Antibody Fv variants against a Halodesulfovibrio acylphosphatase

The target is an acylphosphatase from Halodesulfovibrio.

Target sequence: MARQRYIVTGKVQGVGFRYWTHHTAFSLGLHGWVRNLPDGSIELVADGDISTLQQFEEELWQGPIKGQVATVTPCDTNLREPLSGFSMH

Starting Fv: VH: QVQLVQSGAEVKKPGSSVKVSCKASGGNFDDYDISWVRQAPGQGLEYLGYILPMFDIIRYNQKFKGRVTITADKSTSTAYMELSSLRSEDTAVYYCARSTEEDDPYNPLRYWGQGTMVTVSS VL: DVVMTQSPLSLPVTLGQPASISCRSSQSLLDSNGNNRLYWFQQRPGQSPRRLIYKGSNRDSGVPDRFSGSGSGTDFTLKISRVEAEDVGVYYCMQALNFPLTFGQGTKLEIK

This is the structural model for those sequences.
Amino acid sequence: MARQRYIVTGKVQGVGFRYWTHHTAFSLGLHGWVRNLPDGSIELVADGDISTLQQFEEELWQGPIKGQVATVTPCDTNLREPLSGFSMH
Amino acid sequence: QVQLVQSGAEVKKPGSSVKVSCKASGGNFDDYDISWVRQAPGQGLEYLGYILPMFDIIRYNQKFKGRVTITADKSTSTAYMELSSLRSEDTAVYYCARSTEEDDPYNPLRYWGQGTMVTVSS
Amino acid sequence: DVVMTQSPLSLPVTLGQPASISCRSSQSLLDSNGNNRLYWFQQRPGQSPRRLIYKGSNRDSGVPDRFSGSGSGTDFTLKISRVEAEDVGVYYCMQALNFPLTFGQGTKLEIK
Repeated sequence: MARQRYIVTGKVQGVGFRYWTHHTAFSLGLHGWVRNLPDGSIELVADGDISTLQQFEEELWQGPIKGQVATVTPCDTNLREPLSGFSMH
Repeated sequence: QVQLVQSGAEVKKPGSSVKVSCKASGGNFDDYDISWVRQAPGQGLEYLGYILPMFDIIRYNQKFKGRVTITADKSTSTAYMELSSLRSEDTAVYYCARSTEEDDPYNPLRYWGQGTMVTVSS
Repeated sequence: DVVMTQSPLSLPVTLGQPASISCRSSQSLLDSNGNNRLYWFQQRPGQSPRRLIYKGSNRDSGVPDRFSGSGSGTDFTLKISRVEAEDVGVYYCMQALNFPLTFGQGTKLEIK
């Protein structure tokens, strides 16, 4: 089990990215959350097996068809609380 | 008013395939996930998978991977579920069910089709 | 898969009396937003399932207020304050926290 934070940039708000992320993470069995940031990017945190997180990161680079992902940046997180299910914030 | 109308009952032989349709009206078809759920006679409910046409997301319950194919035709607002290599234990009523956007980004199985009886007999 | 366990499986009730159905999940259904991803359905004889309650306690539109959902985490309850003849059927709980969605075994409500 690992926790990974991502910042996703590009044309990623207003295109259903959070809804797509919820369904994709849900189907992979990942726990965490996704939210819009005021700067137009997307922030998310995902808990799961390392191999599943790698698969999820590949999905994030594609995103929903209506989006245009510019970057997916893995980031450190100091969030330590347990995460249950995958939520949209 | 949301309505889901499914295709009629089917009688199939073991080893064949069945394709059930689910025509949706009311709201934008692409915006909602359509799930498939089945119920064997006298038994409980079993989830097969779903499609969300907006994002071309299709997900299957692993129990049925390889036998279930879920598709949608946006131009006719119709979802399809195909089950292959039929066995007698696949005899069931197959339901489609649609999500809603009310209250929350994910709100599944709000509206249900009338069900389609699939009987698999030799 | 998350296992959903209902009790009782058969529930005979006198008209006008309250009914209570219990649902337990094999893991917590509380998400990081504080929502319980727990849903209740009614299936009347010969009909499709009908959703009654979403996210543990929220009644869908058109559902009579005699139906209420409560509980959190792993333990949930559906209550009918006064059972009416039209309430006969099978009631299912379902979780939507983890894919695939899974249902309880069902509780058959009958009038004595």

The site centres on a target helix bearing Y19, W20, H22, H23, F26 and S27, and on a loop and strand running from P82 to M88. VH initially covers much of the helix, while VL meets its end and the stretch around target S84. Numbering is sequential along each chain.

All structures here are computed models, and the binding outcomes are predictions drawn from them, not measurements. Each round changes the running best and is compared with it.

1. Problem: Rate VH P105->F for predicted binding: helps, hurts, or neutral? Solution: Neutral. The CDR-H3 proline rests against target M88, whereas phenylalanine finds no lasting partner. VL R37 gains a hydrogen bond to the target F86 backbone, which may offset the loss. The starting Fv remains the running best.

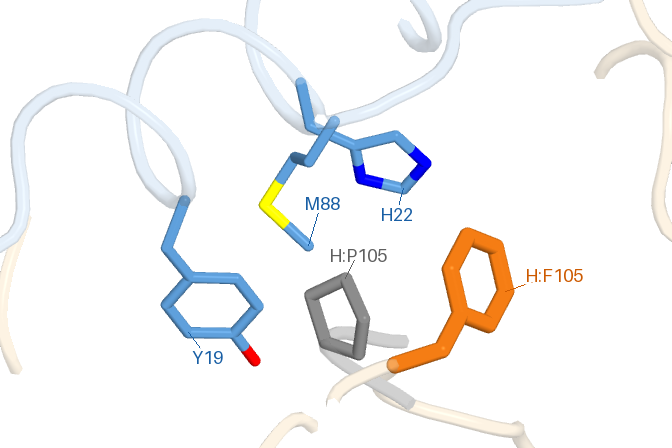
VH P105->F near target Y19, H22 and M88, with the old side chain gray, the new one orange and target residues blue. Throughout, dashed lines are the polar contacts of just the one model drawn; the text goes by what most predictions agree on, which may be fewer bonds.

2. Problem: Would VH D103->Y tighten or loosen the modelled grip on the target? Solution: Tighten it. Aspartate at this CDR-H3 position has no steady contact, but tyrosine lies against target Y19. A ring probably suits that aromatic surface better than a charged carboxylate does. The change is carried forward.

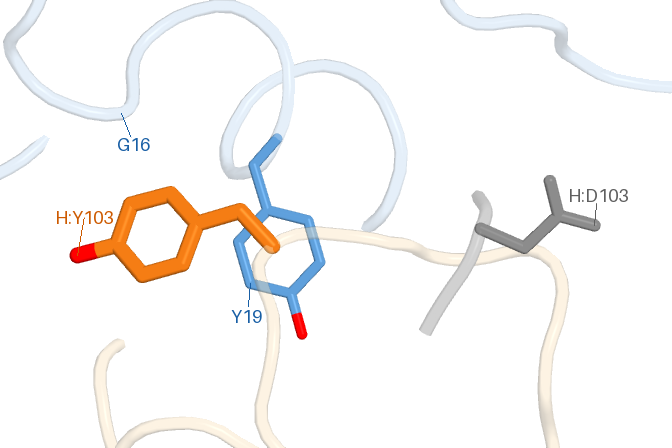
VH D103->Y near target G16 and Y19, with the old binder laid onto the new pose.

3. Problem: Does VH Y50->Q compromise predicted binding? Solution: Yes, it does. The CDR-H2 tyrosine hydrogen-bonds to target H23. Glutamine may lack the reach or bulk to replace it, but the variant has no reliable pose in which to check. Tyrosine stays.

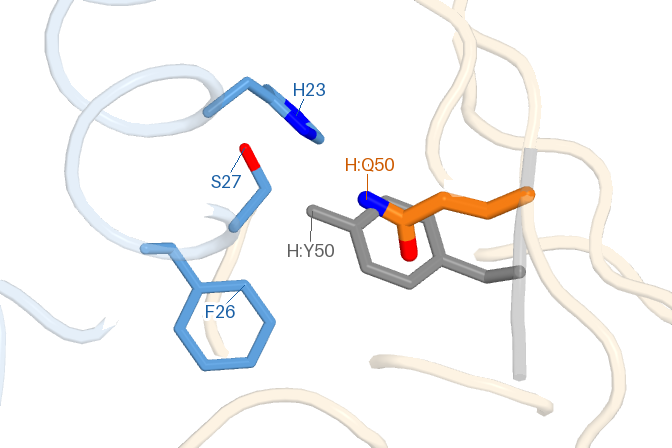
VH Y50->Q beside target H23, F26 and S27.

4. Problem: Rate VH L52->K/VH I57->V: helps, hurts, or neutral? Solution: It hurts predicted binding badly. In CDR-H2, leucine touches target Y19 and H23, and isoleucine also meets H23. The variant cannot be placed with confidence. Adding a charge and trimming a side chain may spoil a nonpolar patch, though their effects cannot be separated. Neither is kept.

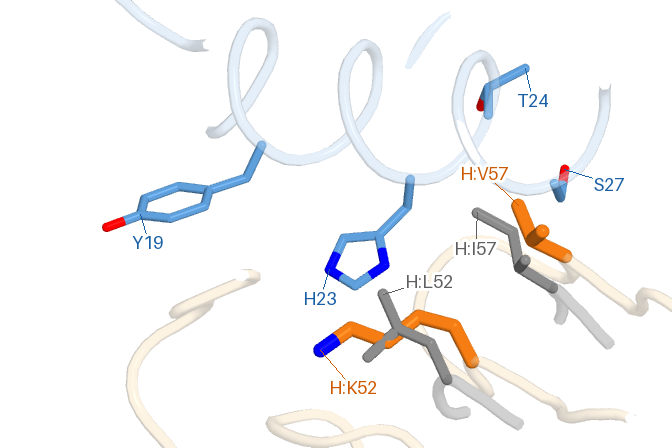
VH L52->K/VH I57->V with target Y19, H23, T24 and S27.

5. Problem: Would VL D31->H tighten or loosen the predicted grip? Solution: Tighten it. The CDR-L1 aspartate only grazes target S84 and S87. Histidine fits against target G85 and S87 and hydrogen-bonds to the F86 backbone, plausibly because its ring offers both a flat surface and polar nitrogens. VH I57 and VH Y106 gain packing on target W20 and F26 respectively, while VH Y50 and VL N33 lose hydrogen bonds. Histidine joins the running best.

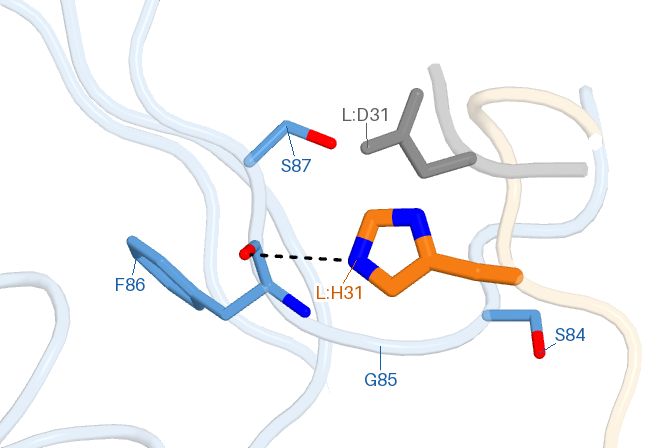
VL D31->H beside target S84, G85, F86 and S87.

6. Problem: Does VH Y103->P/VL N33->D compromise binding? Solution: It doesn't; it is predicted to strengthen it. Proline keeps the contact with target Y19, although the backbone hydrogen bond from VH 103 to target H23 goes. Neither residue at VL 33 holds a steady contact, and VL H31 stops packing against target S87. The contacts do not explain the gain. Proline may stiffen CDR-H3, but neither change is tested alone. Both are carried forward.

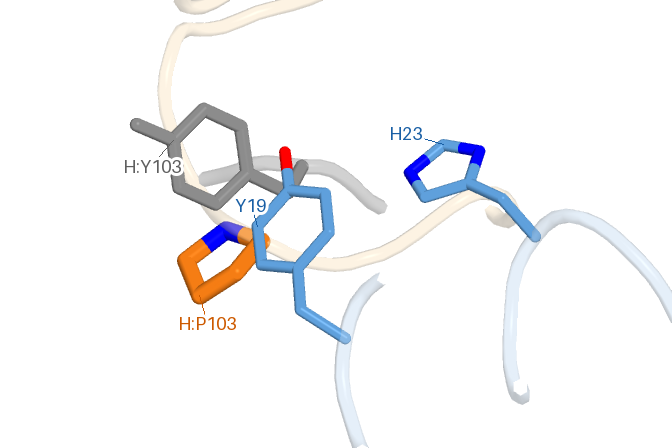
VH Y103->P near target Y19 and H23.

7. Problem: Rate VH L52->H/VH Y106->N for expected binding: helps, hurts, or neutral? Solution: Hurts. Histidine preserves leucine's contact with target H23. The CDR-H3 tyrosine lies against target H22 and F26 and bonds to the F86 backbone, whereas asparagine makes only a hydrogen bond to H22. VL H31 regains target S87. Losing the large ring is a plausible cost, though the pairing leaves the cause open. Both are dropped.

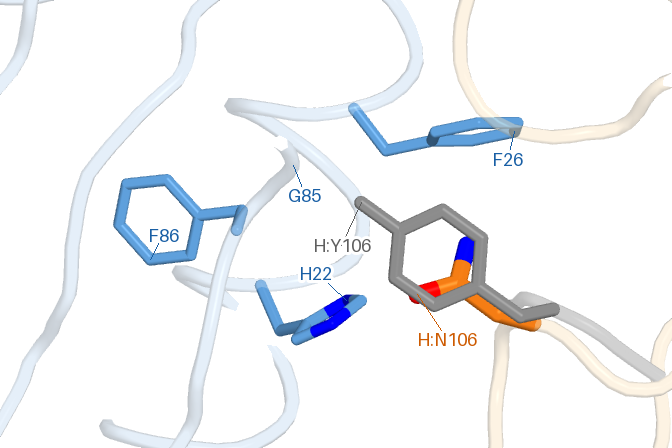
VH Y106->N among target H22, F26, G85 and F86.

8. Problem: Would VH R59->N tighten or loosen the computed grip? Solution: Loosen it. At this CDR-H2 position, both side chains touch and hydrogen-bond to target S27, but only the long, positive arginine forms a salt bridge with target E59. That loss probably matters, although VH Y50 also shifts from target S27 to H23. Arginine stays.

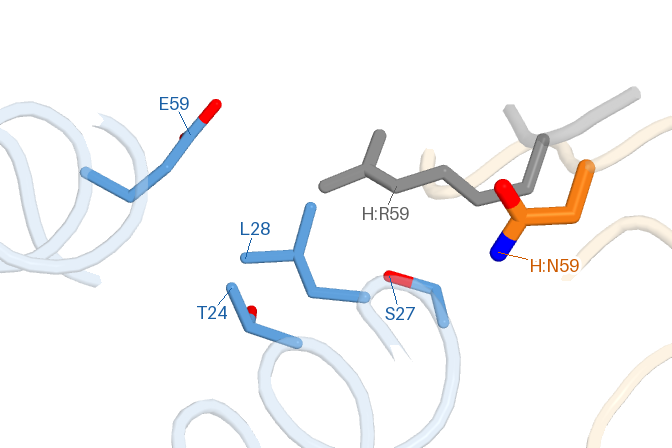
VH R59->N with target T24, S27, L28 and E59.

9. Problem: Does VH Y50->S/VL S32->L compromise predicted binding? Solution: Yes, severely. Serine at VH 50 loses tyrosine's contact with target S27, and VH R59 loses its bonds to target S27 and E59. In CDR-L1, leucine keeps the backbone pairing with target S84 and adds packing on L83 and S84, but lacks the hydroxyl that bonds to the S84 backbone. The lost polar links may outweigh the new packing, with either change possibly responsible. Neither is kept.

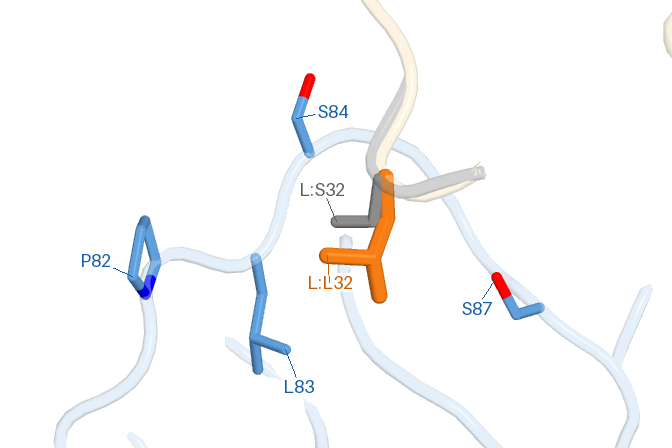
VL S32->L near target P82, L83, S84 and S87.

10. Problem: Rate VH P105->S for modelled binding: helps, hurts, or neutral? Solution: Hurts. Proline now nestles against target H22, H23 and F26, and serine holds none of them. Contacts gained in CDR-H2 apparently fail to compensate. Proline has a broader footprint here than in round 1, which may explain why replacing it was tolerated then. Proline stays.

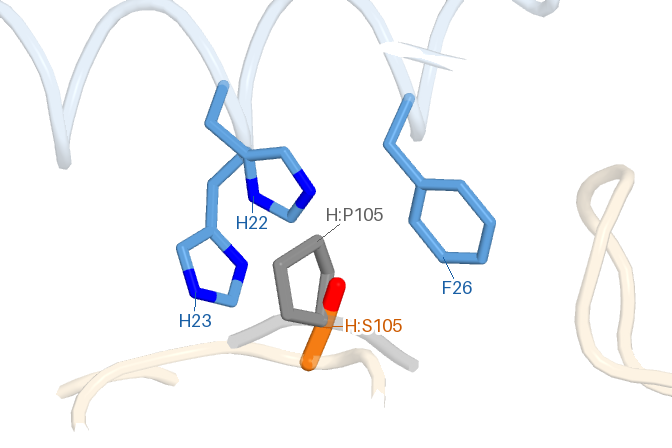
VH P105->S beside target H22, H23 and F26.

11. Problem: Would VL L97->P tighten or loosen the expected grip? Solution: Loosen it greatly. This CDR-L3 leucine only brushes target F26, H31, S84 and G85, and the variant yields no dependable pose. Such light contacts hardly explain the drop. Proline restricts the backbone and removes an amide hydrogen, so it may distort the loop. Leucine is retained.

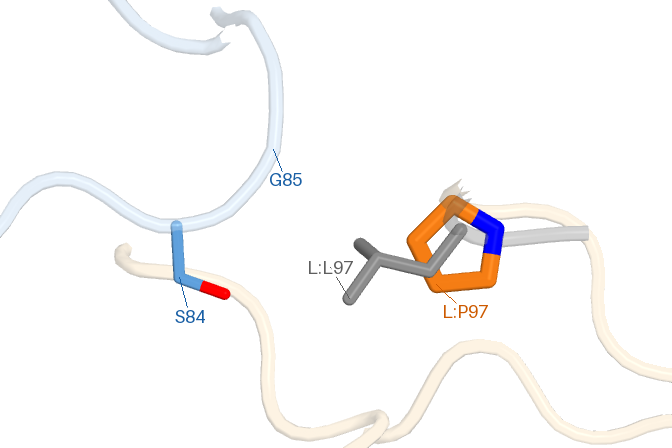
VL L97->P near target S84 and G85.

12. Problem: Does VL H31->N compromise binding? Solution: Yes, predicted binding weakens. Asparagine still touches target G85, but hydrogen-bonds to S87 instead of the F86 backbone. VH P105 also loses target H22 and H23, despite gains elsewhere in VH. The particular hydrogen-bond partner seems to matter. Histidine stays.

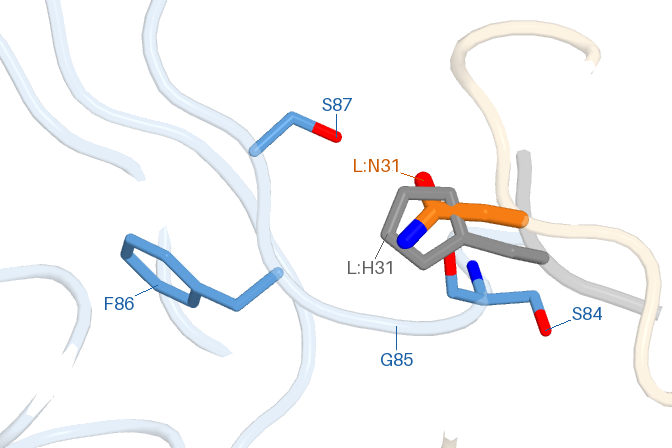
VL H31->N with target S84, G85, F86 and S87.

13. Problem: Rate VH D104->S for predicted binding: helps, hurts, or neutral? Solution: Helps. Both residues at this CDR-H3 position merely skim target Y19, H22 and H23. VH Y50 trades target S27 for a hydrogen bond to H23, VH L52 gains target Y19, and VH F55 gains target G16. The same shifts accompany a loss in round 10, so they are not a sufficient explanation. Removing a charge near the interface may help. Serine is carried forward.

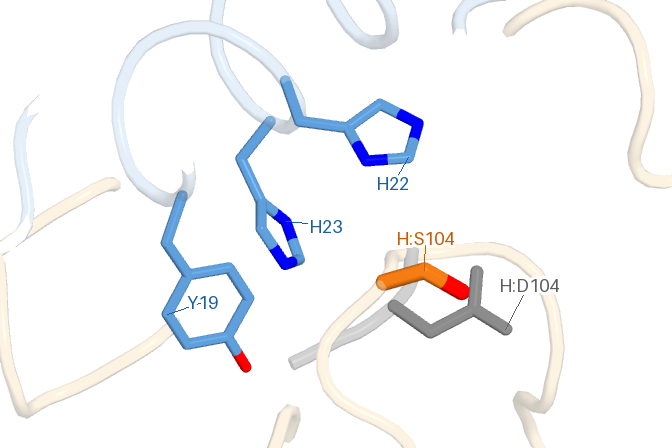
VH D104->S near target Y19, H22 and H23.

14. Problem: Would VH I57->L tighten or loosen the modelled grip? Solution: Neither, likely. Leucine keeps the contact with target H23 but gives up W20, while VH Y50 adds packing against target H23. Two nonpolar side chains of equal size appear to serve about equally well. The running best keeps isoleucine.

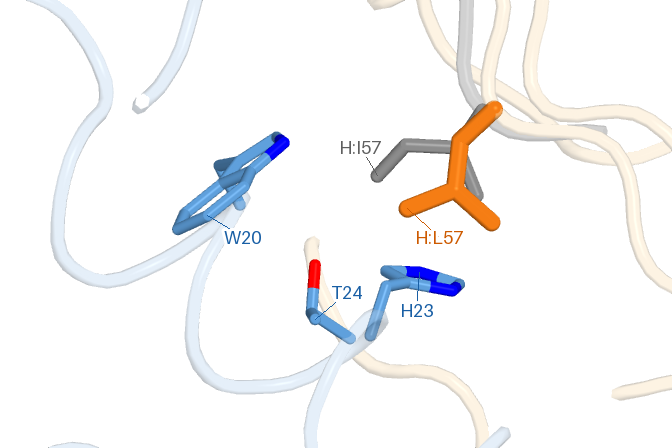
VH I57->L beside target W20, H23 and T24.

15. Problem: Does VL H31->L compromise computed binding? Solution: Yes, severely. Leucine covers target G85 and S87, but its side chain cannot hydrogen-bond to the F86 backbone. Although VL S32 and VL D33 gain contacts with target S87, VH M54 loses target Y19, VH I57 loses target W20, and the VH R59 salt bridge breaks. Alongside aspartate and asparagine, this suggests that histidine's bond helps seat the whole Fv. Histidine stays.

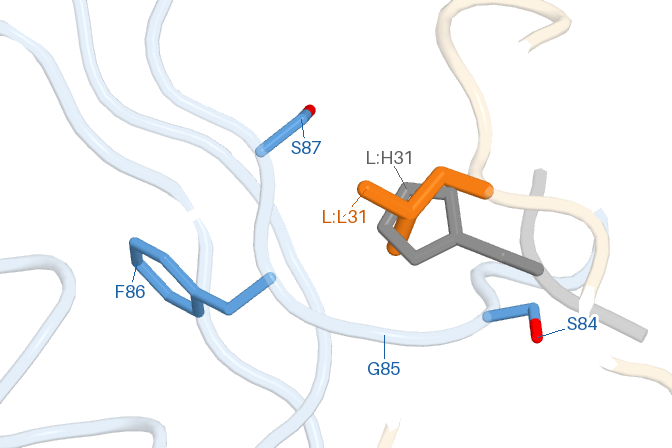
VL H31->L beside target S84, G85, F86 and S87.

16. Problem: Rate VL A96->G for expected binding: helps, hurts, or neutral? Solution: Neutral. Either residue in this CDR-L3 spot scarcely reaches target F26, so the methyl group seems dispensable. VH L52 loses target Y19 and VL L101 loses target F26, without evident cost. The running best is unchanged.

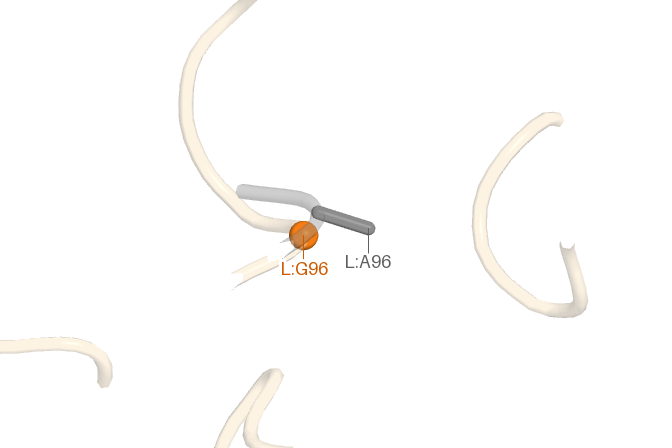
VL A96->G, with no target residue close enough to be drawn.

17. Problem: Would VH D33->T tighten or loosen the predicted grip? Solution: Neither, likely. Both CDR-H1 side chains make only glancing contact with target H23. The VH P103 backbone gains a hydrogen bond to that histidine, perhaps balancing the packing lost between VH M54 and target Y19 and between VH F55 and target P64. Aspartate stays.

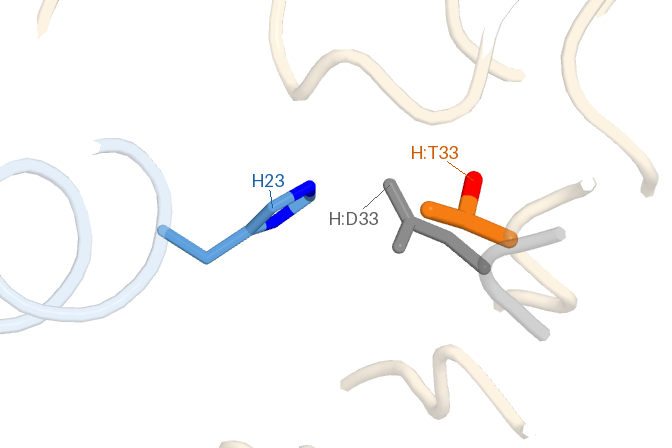
VH D33->T near target H23.

The overall best is the design from round 13, which is predicted to bind far better than the start. Its net changes are VH D103->P/VH D104->S/VL D31->H/VL N33->D.

Final Fv: VH: QVQLVQSGAEVKKPGSSVKVSCKASGGNFDDYDISWVRQAPGQGLEYLGYILPMFDIIRYNQKFKGRVTITADKSTSTAYMELSSLRSEDTAVYYCARSTEEPSPYNPLRYWGQGTMVTVSS VL: DVVMTQSPLSLPVTLGQPASISCRSSQSLLHSDGNNRLYWFQQRPGQSPRRLIYKGSNRDSGVPDRFSGSGSGTDFTLKISRVEAEDVGVYYCMQALNFPLTFGQGTKLEIK

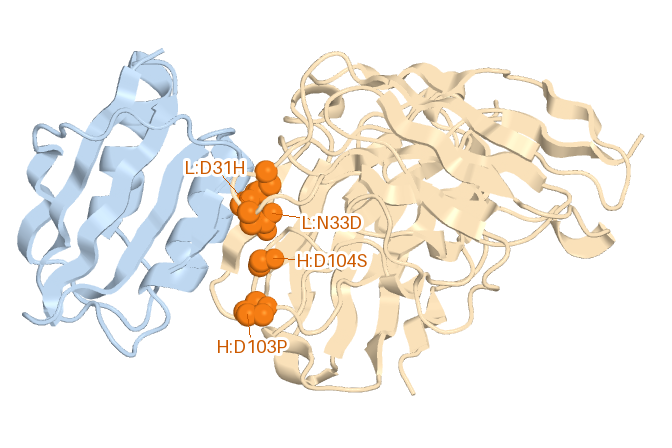
The whole final complex, with the target pale blue, the binder pale orange and side chains that differ from the start as orange spheres.

Along the target helix, the predictions favor rings and nonpolar side chains. VH L52, M54, F55 and I57 cover the patch around target Y19, W20 and H23, and a ring at VH 103, tyrosine or proline, adds to it. VH P105 and Y106 meet target H22 and F26, with VL F99 and L101 also against F26. Of these, VH M54, VH F55, VL F99 and VL L101 are supported by modelled contacts alone.

Around that core, the predictions favor specific polar partners: tyrosine at VH 50 for target H23, arginine at VH 59 for target S27 and E59, and histidine at VL 31 for the target F86 backbone. VL S32 holds the target S84 backbone, and neutral serine is preferred to aspartate at VH 104.

Modest swaps at VH 33, VH 57 and VL 96 appear tolerated. The predictions argue against proline at VL 97, against leucine, asparagine or aspartate at VL 31, and against smaller polar residues at VH 50, 59 or 105. Paired changes also caution against a charge at VH 52 and against losing the ring at VH 106.